The target is acyl-ACP--UDP-N-acetylglucosamine O-acyltransferase from Eubacteriales, possibly just one domain of it.

Target sequence: MKEYELLCEYYDTCSLKPTTSLKEIETDDLDEYMRQFIPQNATCTCTTTPEGDIVYDIMHAGIRKRYQFTEL

Starting nanobody, numbered sequentially along its chain: QVQLQESGGGLVQAGGSLRLSCAAAGRTDSIYGVGWFRQAPGKEREFVGTMKWSDGRTYYADSVKGRFIISRDNAKNTVYLQMNSLKPEDTAVYYCAASLTRAMREKSYDYWGQGTQVTVSS

Structure prediction before any mutation:
Amino acid sequence: MKEYELLCEYYDTCSLKPTTSLKEIETDDLDEYMRQFIPQNATCTCTTTPEGDIVYDIMHAGIRKRYQFTEL
Amino acid sequence: QVQLQESGGGLVQAGGSLRLSCAAAGRTDSIYGVGWFRQAPGKEREFVGTMKWSDGRTYYADSVKGRFIISRDNAKNTVYLQMNSLKPEDTAVYYCAASLTRAMREKSYDYWGQGTQVTVSS
């Protein structure tokens, strides 16, 4: 089990700044953990930042969400 | 080691603004994030907001969201806290703190400044 700090960012059409939340999670498989947040017909990309954080970008029904994981 | 020094505190009327500065020195290449905290007399120290060093992403406590803005001068290793629409309940000693991890959570901060007093009169 690994611990992660999860930064969630929601981008809506009314604001240039996302709404953010921060929480801690434990998982041994980030892809498995993220399945609960990826709706049908959504697009999801997974990238790694230069610092080593893992980022899931989700686009669904015109709404973008960004999930950034920092290993603790 | 990392040394932090706050400045810019003072007395201001409610509705006013102040900008605090946090100057970082020493092994600043080890810093992954800078946070702001505050402590009012007789209360526990309270998280205000934080900035991740690499990409500038920020997270704020609900009590200051929309009123306080963290920014950074990359050339001077200085972080700012712009405090707008100040209220008497914002009165506290304000501290900046540095994290040596990529985490933004409160307990990741290992180095602390000496604090600067902000007093907001009604």

Every structure and binding outcome here comes from computation, and none has been measured.

## Mutant 1: positions 59 and 105

We change the nanobody's tyrosine 59 to leucine in CDR2 and arginine 105 to valine in CDR3. Predicted affinity is much higher, and this mutant becomes the parent, the design we build on.

Tyr59 lay against the target's Ser21 and Leu22, whereas Leu59 finds the target's Leu7, a natural hydrophobic partner. Val105 gives up arginine's salt bridge to target Glu24, but keeps the backbone hydrogen bond to Glu5 and adds contact with Leu22. The pose also shifts, and the binder's Lys52 trades target Asp53 for Glu51. Better nonpolar packing may explain the gain, though we cannot credit either replacement alone.

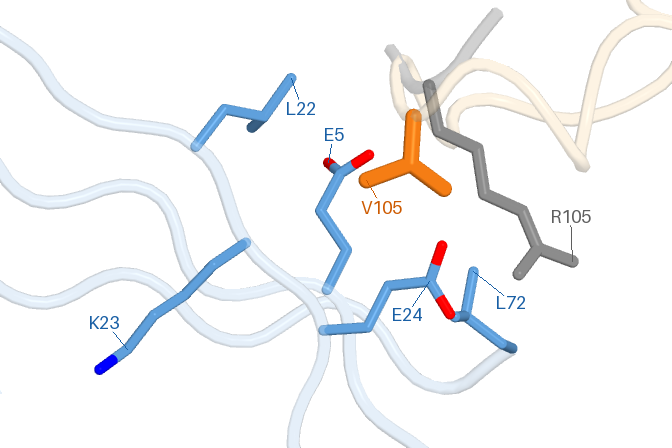
Arginine 105 to valine, with the old side chain gray, the new one orange, and target residues including Glu5, Leu22 and Glu24 blue. Dashes in these pictures mark polar contacts in a single prediction; the discussion ignores those that don't recur across predictions.

## Mutant 2: positions 102 and 103

In CDR3, we change arginine 102 to serine and alanine 103 to serine. By the model, this mutant is far less likely to bind, so the parent stays.

Arg102 forms a salt bridge with the target's Asp53 and a hydrogen bond to the backbone of Glu51, while Ala103 only grazes the target. The mutant cannot be placed reliably. Losing arginine's charge and reach is the likelier cause, although the pair leaves that open.

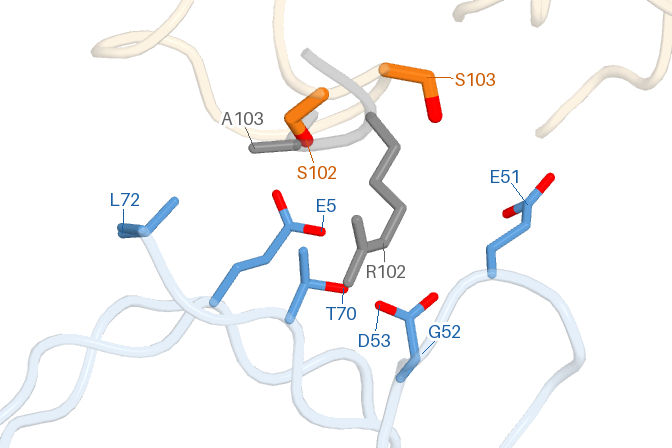
Serines 102 and 103 laid onto the parent's pose, near target Glu5, Glu51, Asp53 and Thr70.

## Mutant 3: positions 59 and 102

Next come leucine 59 to proline and arginine 102 to phenylalanine. The pair is predicted to be severely damaging, and we keep neither.

No dependable binding arrangement emerges. Phenylalanine offers bulk but no charge to pair with target Asp53. Proline could distort the binder's backbone where Leu59 meets target Leu7. Either might be enough.

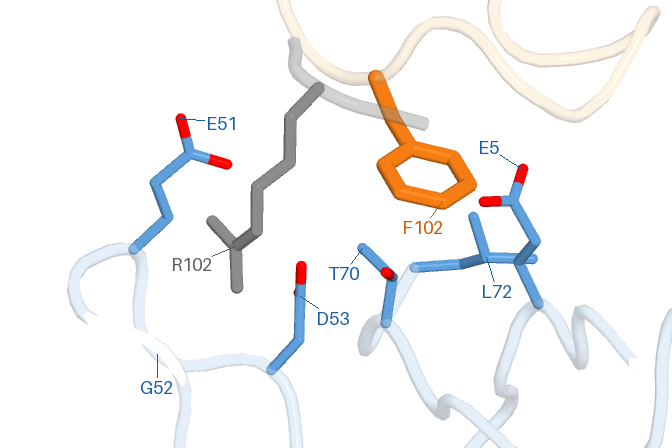
Arginine 102 to phenylalanine, overlaid on the parent's pose beside target Glu51, Asp53 and Thr70.

## Mutant 4: positions 32 and 105

We change tyrosine 32 to lysine in CDR1, along with valine 105 to lysine. Predicted affinity is much lower, and the parent stands.

Tyr32 hydrogen-bonds to the target's Glu51, and Val105 nestles among its Glu5, Leu22, Glu24 and Leu72. Lysines look sensible beside those glutamates, yet the model finds no convincing pose. Opposite charges nearby evidently do not guarantee a fit.

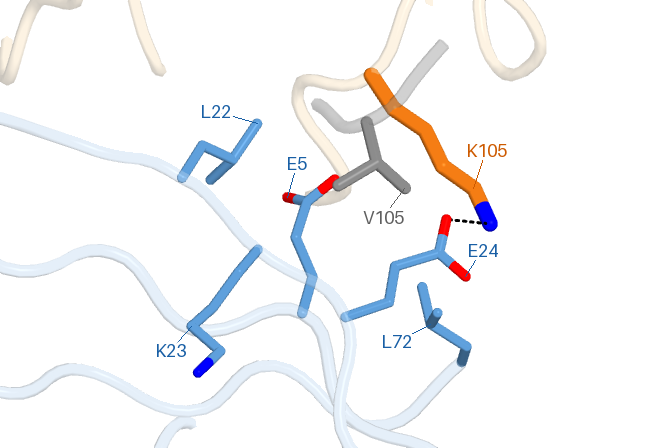
Valine 105 to lysine, with target Glu5, Leu22, Glu24 and Leu72.

## Mutant 5: positions 103 and 105

Here alanine 103 to threonine accompanies valine 105 to lysine. We get a large drop in predicted affinity and discard the mutant.

Ala103 brushes the target's Glu5, Thr70 and Leu72, where a branched threonine might crowd the loop. Lysine may fit the target's leucines less well than Val105 does. With no trustworthy pose, these are guesses. Lys105 is common to this mutant and the previous one, but is never tested alone.

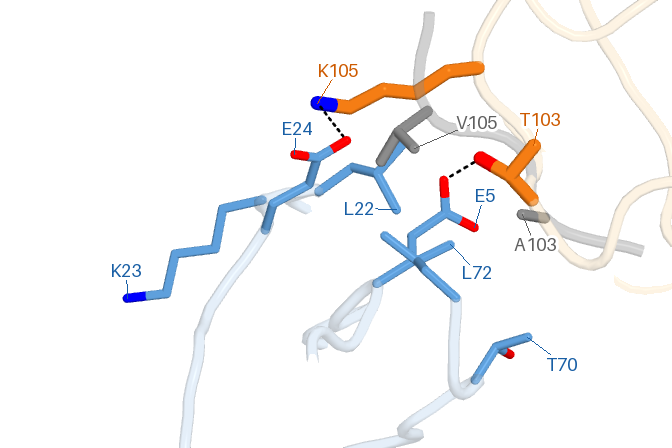
Threonine 103 and lysine 105, with target Glu5, Leu22, Glu24, Thr70 and Leu72.

## Mutant 6: position 52

Now we make a single replacement in CDR2, lysine 52 to arginine. It is expected to reduce affinity, so the parent is unchanged.

Lys52 forms a salt bridge with the target's Glu51. Arg52 has the same charge but finds no lasting partner, and the binder's Tyr32 also loses its hydrogen bond to Glu51. In this pose, the longer side chain and its flat guanidinium group seem poorly placed.

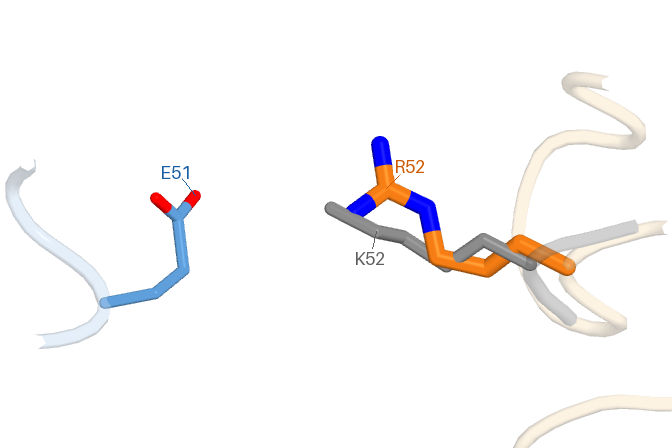
Lysine 52 to arginine, beside target Glu51.

## Mutant 7: positions 52 and 105

We combine lysine 52 to arginine with valine 105 to arginine. The model rates this mutant more likely to bind, and it becomes the parent.

The pose shifts. Where Lys52 paired with target Glu51, Arg52 makes a salt bridge to Asp53 and a hydrogen bond to Thr70. Arg105 gives up valine's contact with target Leu22 and restores the salt bridge to Glu24. The binder's Asp55 gains a hydrogen bond to target Gln68, while its Tyr32 and Asp62 lose their contacts.

Only position 105 differs from mutant 6, so the value of Arg52 depends on its context. Arg105 may favor a pose in which both arginines reach acidic partners.

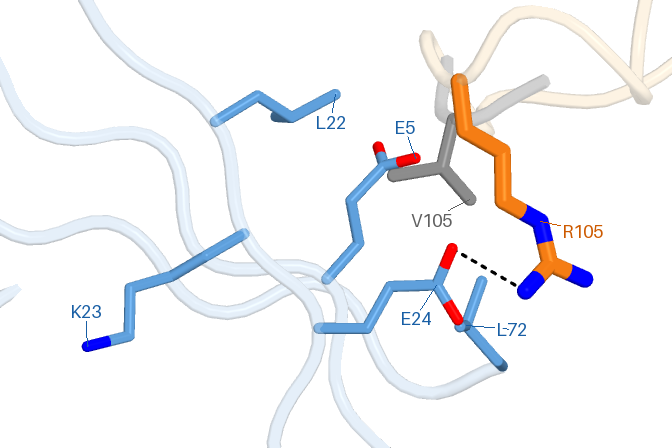
Valine 105 to arginine, with target Glu5, Leu22, Glu24 and Leu72.

## Mutant 8: position 59

We try leucine 59 to phenylalanine. Predicted affinity is lower, and leucine stays.

In this parent, Leu59 rests against the target's Leu7, Thr20, Ser21 and Leu22. Phe59 keeps the rest but loses Leu7. The binder's framework also lets go, with Tyr60 losing its backbone hydrogen bond to target Thr20 and Lys65 leaving Thr19. The binder's Arg102 regains a hydrogen bond to the backbone of target Glu51, apparently too little to compensate. A rigid ring seems to fit here less well than leucine's branched shape.

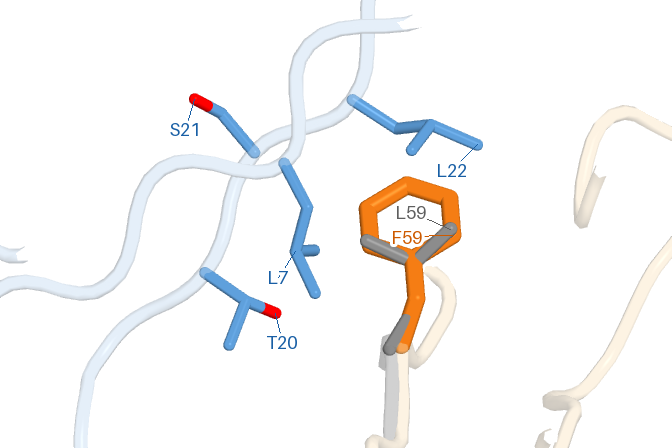
Leucine 59 to phenylalanine, with target Leu7, Thr20, Ser21 and Leu22.

## Mutant 9: positions 59 and 107

This mutant changes leucine 59 to tyrosine and, in CDR3, lysine 107 to glutamate. Together they are expected to reduce affinity sharply, and both are dropped.

The model cannot settle on a complex. Tyrosine may miss target Leu7, as phenylalanine did, but the starting design held a pose with Tyr59. Lys107 has no persistent contact with the target, so reversing its charge might act through the loop's shape or through repulsion from the acidic surface.

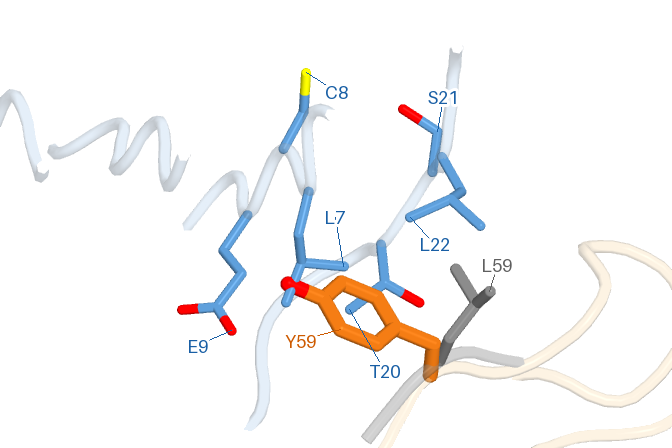
Leucine 59 to tyrosine, superimposed on the parent's pose near target Leu7, Ser21 and Leu22.

## Mutant 10: positions 52 and 54

Within CDR2, we change arginine 52 to leucine and serine 54 to alanine. Binding is much less likely, by the model, and we keep the parent.

Leucine can reproduce neither Arg52's salt bridge to target Asp53 nor its hydrogen bond to Thr70. Alanine removes the hydroxyl from Ser54, which lies against target Glu51. The pose becomes uncertain, plausibly because nonpolar groups now face acidic ones.

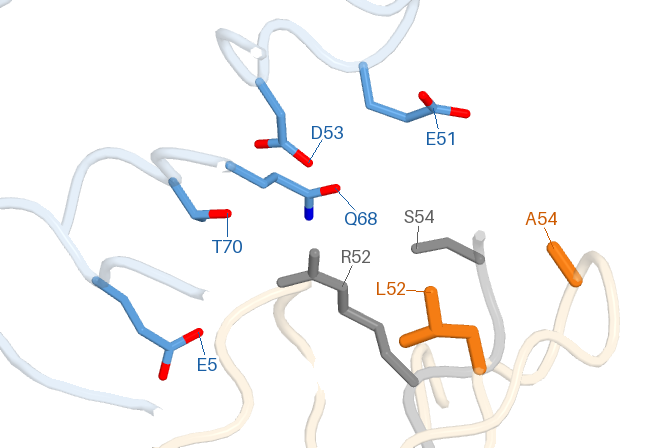
Leucine 52 and alanine 54, with target Glu51, Asp53, Gln68 and Thr70.

## Mutant 11: position 57

Still in CDR2, we change arginine 57 to glycine. This is predicted to be highly damaging and is not carried forward.

Arg57 stretches across the target's Leu7, Glu9 and Arg66, forming a salt bridge with Glu9. Glycine removes all of that and may loosen the loop, and no reliable pose remains. Arginine's contacts appear to outweigh any repulsion from target Arg66.

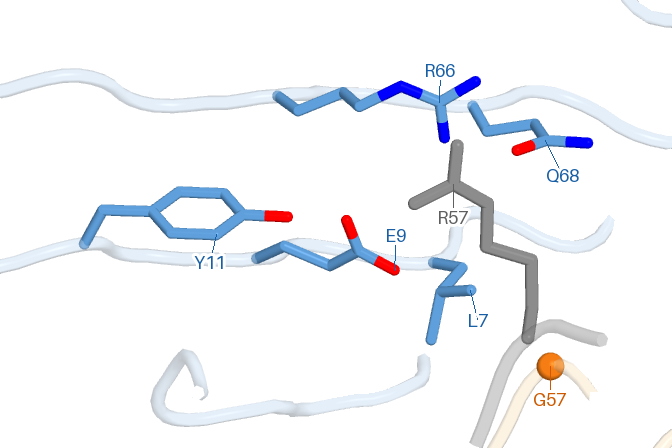
Arginine 57 to glycine, laid onto the parent's pose near target Leu7, Glu9 and Arg66.

## Mutant 12: position 104

Back in CDR3, we change methionine 104 to arginine. Predicted affinity falls steeply, so methionine remains.

Met104 touches the target's Leu22 and hydrogen-bonds through its backbone to Glu5. Arginine could in principle keep that bond, yet the mutant has no well-defined pose. A charged group is probably a poor substitute for methionine beside a leucine, even on an acidic target.

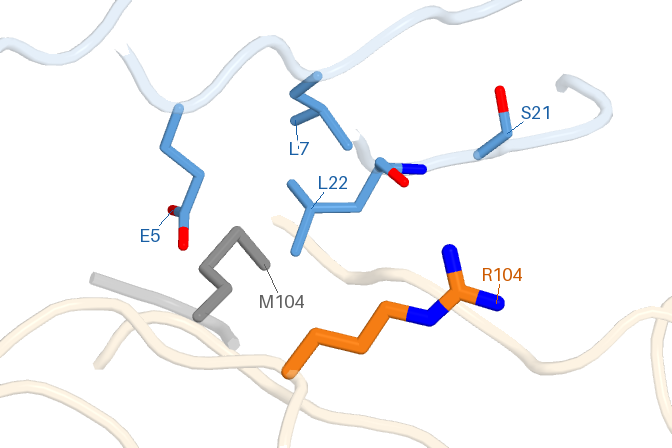
Arginine in place of methionine 104, overlaid on the parent's pose near target Glu5, Leu7 and Leu22.

## Mutant 13: positions 55 and 102

We pair aspartate 55 to glutamine in CDR2 with arginine 102 to leucine. The model makes this mutant far less likely to bind, and we set it aside.

Asp55 hydrogen-bonds to the target's Gln68 but sits near the like-charged Asp53, so glutamine might relieve some repulsion. Leu102, however, cannot keep arginine's salt bridge to that same Asp53. No credible pose results, and any benefit of glutamine is hidden.

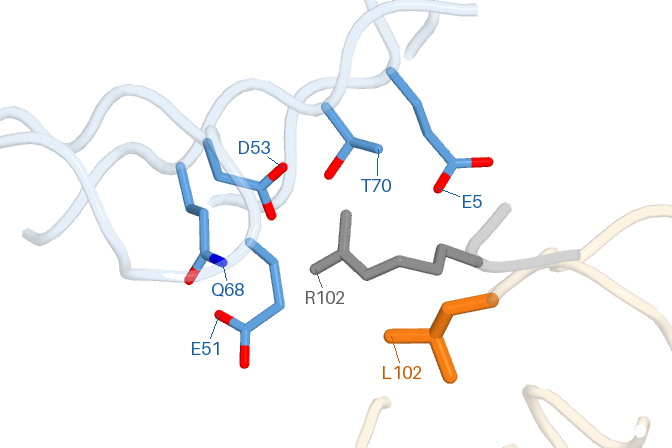
Arginine 102 to leucine, set on the parent's pose with target Glu51, Asp53 and Thr70.

## Mutant 14: position 54

We change serine 54 to aspartate. This is expected to enhance affinity, and we adopt the mutant as the parent.

Like serine, Asp54 lies against the target's Glu51, but now the two carry the same charge. The binder's Asp55 also comes close to Glu51. We would ordinarily expect repulsion, so the contacts do not explain the gain.

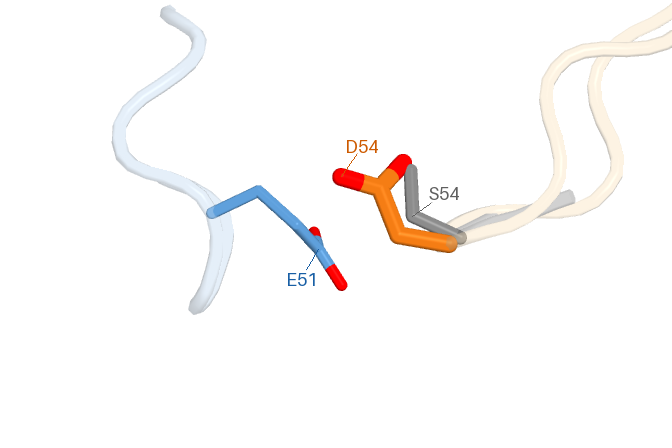
Serine 54 to aspartate, next to target Glu51.

## Mutant 15: position 54

Now we change aspartate 54 to glutamate. Predicted affinity is far lower, so we retain aspartate.

Glu54 still touches the target's Glu51, but its extra methylene also brings the charge near target Asp53, the partner of the binder's Arg52 and Arg102. Crowding that site with negative charge may outweigh the contact that the binder's Arg57 gains with target Glu9.

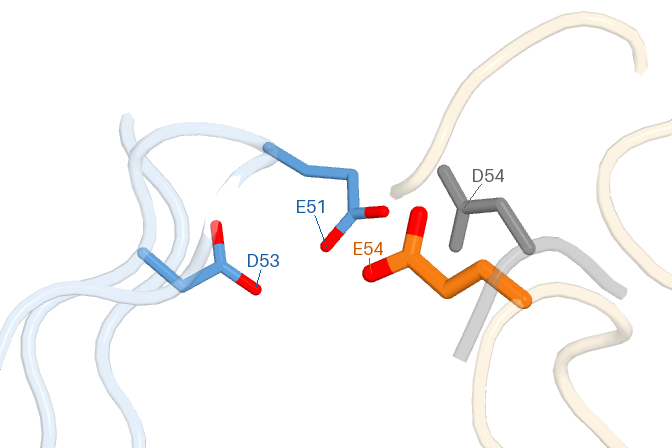
Aspartate 54 to glutamate, with target Glu51 and Asp53.

## Mutant 16: position 102

We change arginine 102 to serine on its own. The replacement is predicted to be severely damaging, and the parent holds.

Serine is too short and lacks the charge to reproduce Arg102's contact with target Glu51 and salt bridge to Asp53. The model no longer places the binder with confidence. This isolates what mutants 2, 3 and 13 suggested: the predicted complex depends on Arg102.

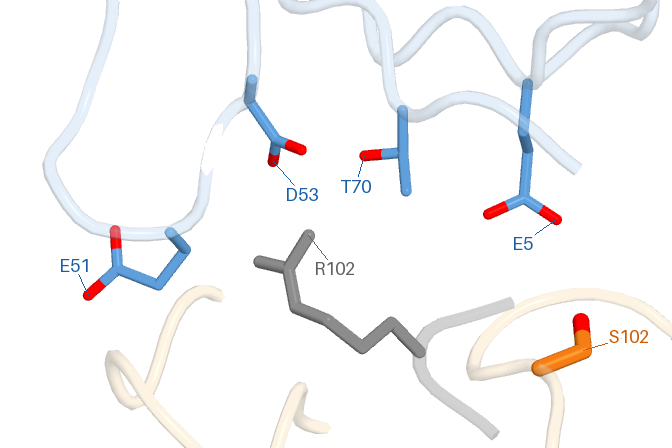
Arginine 102 to serine, laid onto the parent's pose near target Glu51, Asp53 and Thr70.

## What the target wants

The best design is mutant 14: QVQLQESGGGLVQAGGSLRLSCAAAGRTDSIYGVGWFRQAPGKEREFVGTMRWDDGRTLYADSVKGRFIISRDNAKNTVYLQMNSLKPEDTAVYYCAASLTRAMREKSYDYWGQGTQVTVSS

It differs from the start by lysine 52 to arginine, serine 54 to aspartate and tyrosine 59 to leucine. Its predicted affinity is much higher, and its interface is modelled with confidence.

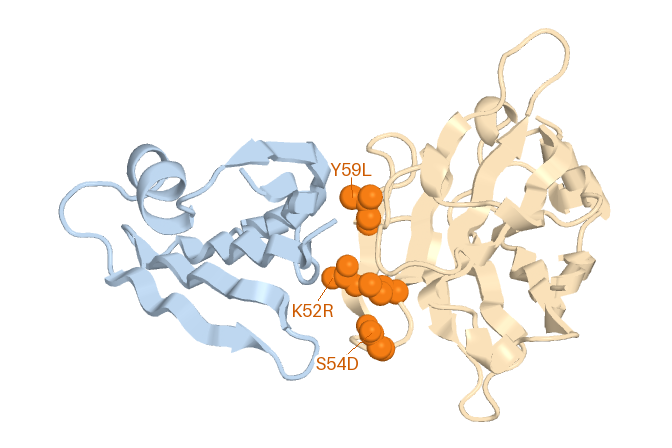
The whole final complex, with the target pale blue, the binder pale orange, and side chains that differ from the start as orange spheres.

The predictions favor CDR2 and CDR3 arginines that reach the target's acidic residues: Arg52 and Arg102 to Asp53, Arg57 to Glu9, and Arg105 to Glu24. Single replacements support Arg57 and Arg102 most directly, while Arg52 helps only alongside Arg105.

They also favor nonpolar side chains against the target's Leu7 and Leu22, with leucine preferred to an aromatic ring at binder position 59 and methionine to arginine at 104. Hydrogen bonds complete the interface, from the binder's backbone at 104 and 105 to target Glu5, from Asp55 to target Gln68, and from framework Tyr60 and Lys65 to target Thr20 and Thr19.

At binder position 54, the model prefers aspartate to serine, for reasons that remain unclear. It disfavors the longer glutamate there, stripping away the arginines at 57 or 102, and putting positive charge at 104, where the side chain faces the target's Leu22.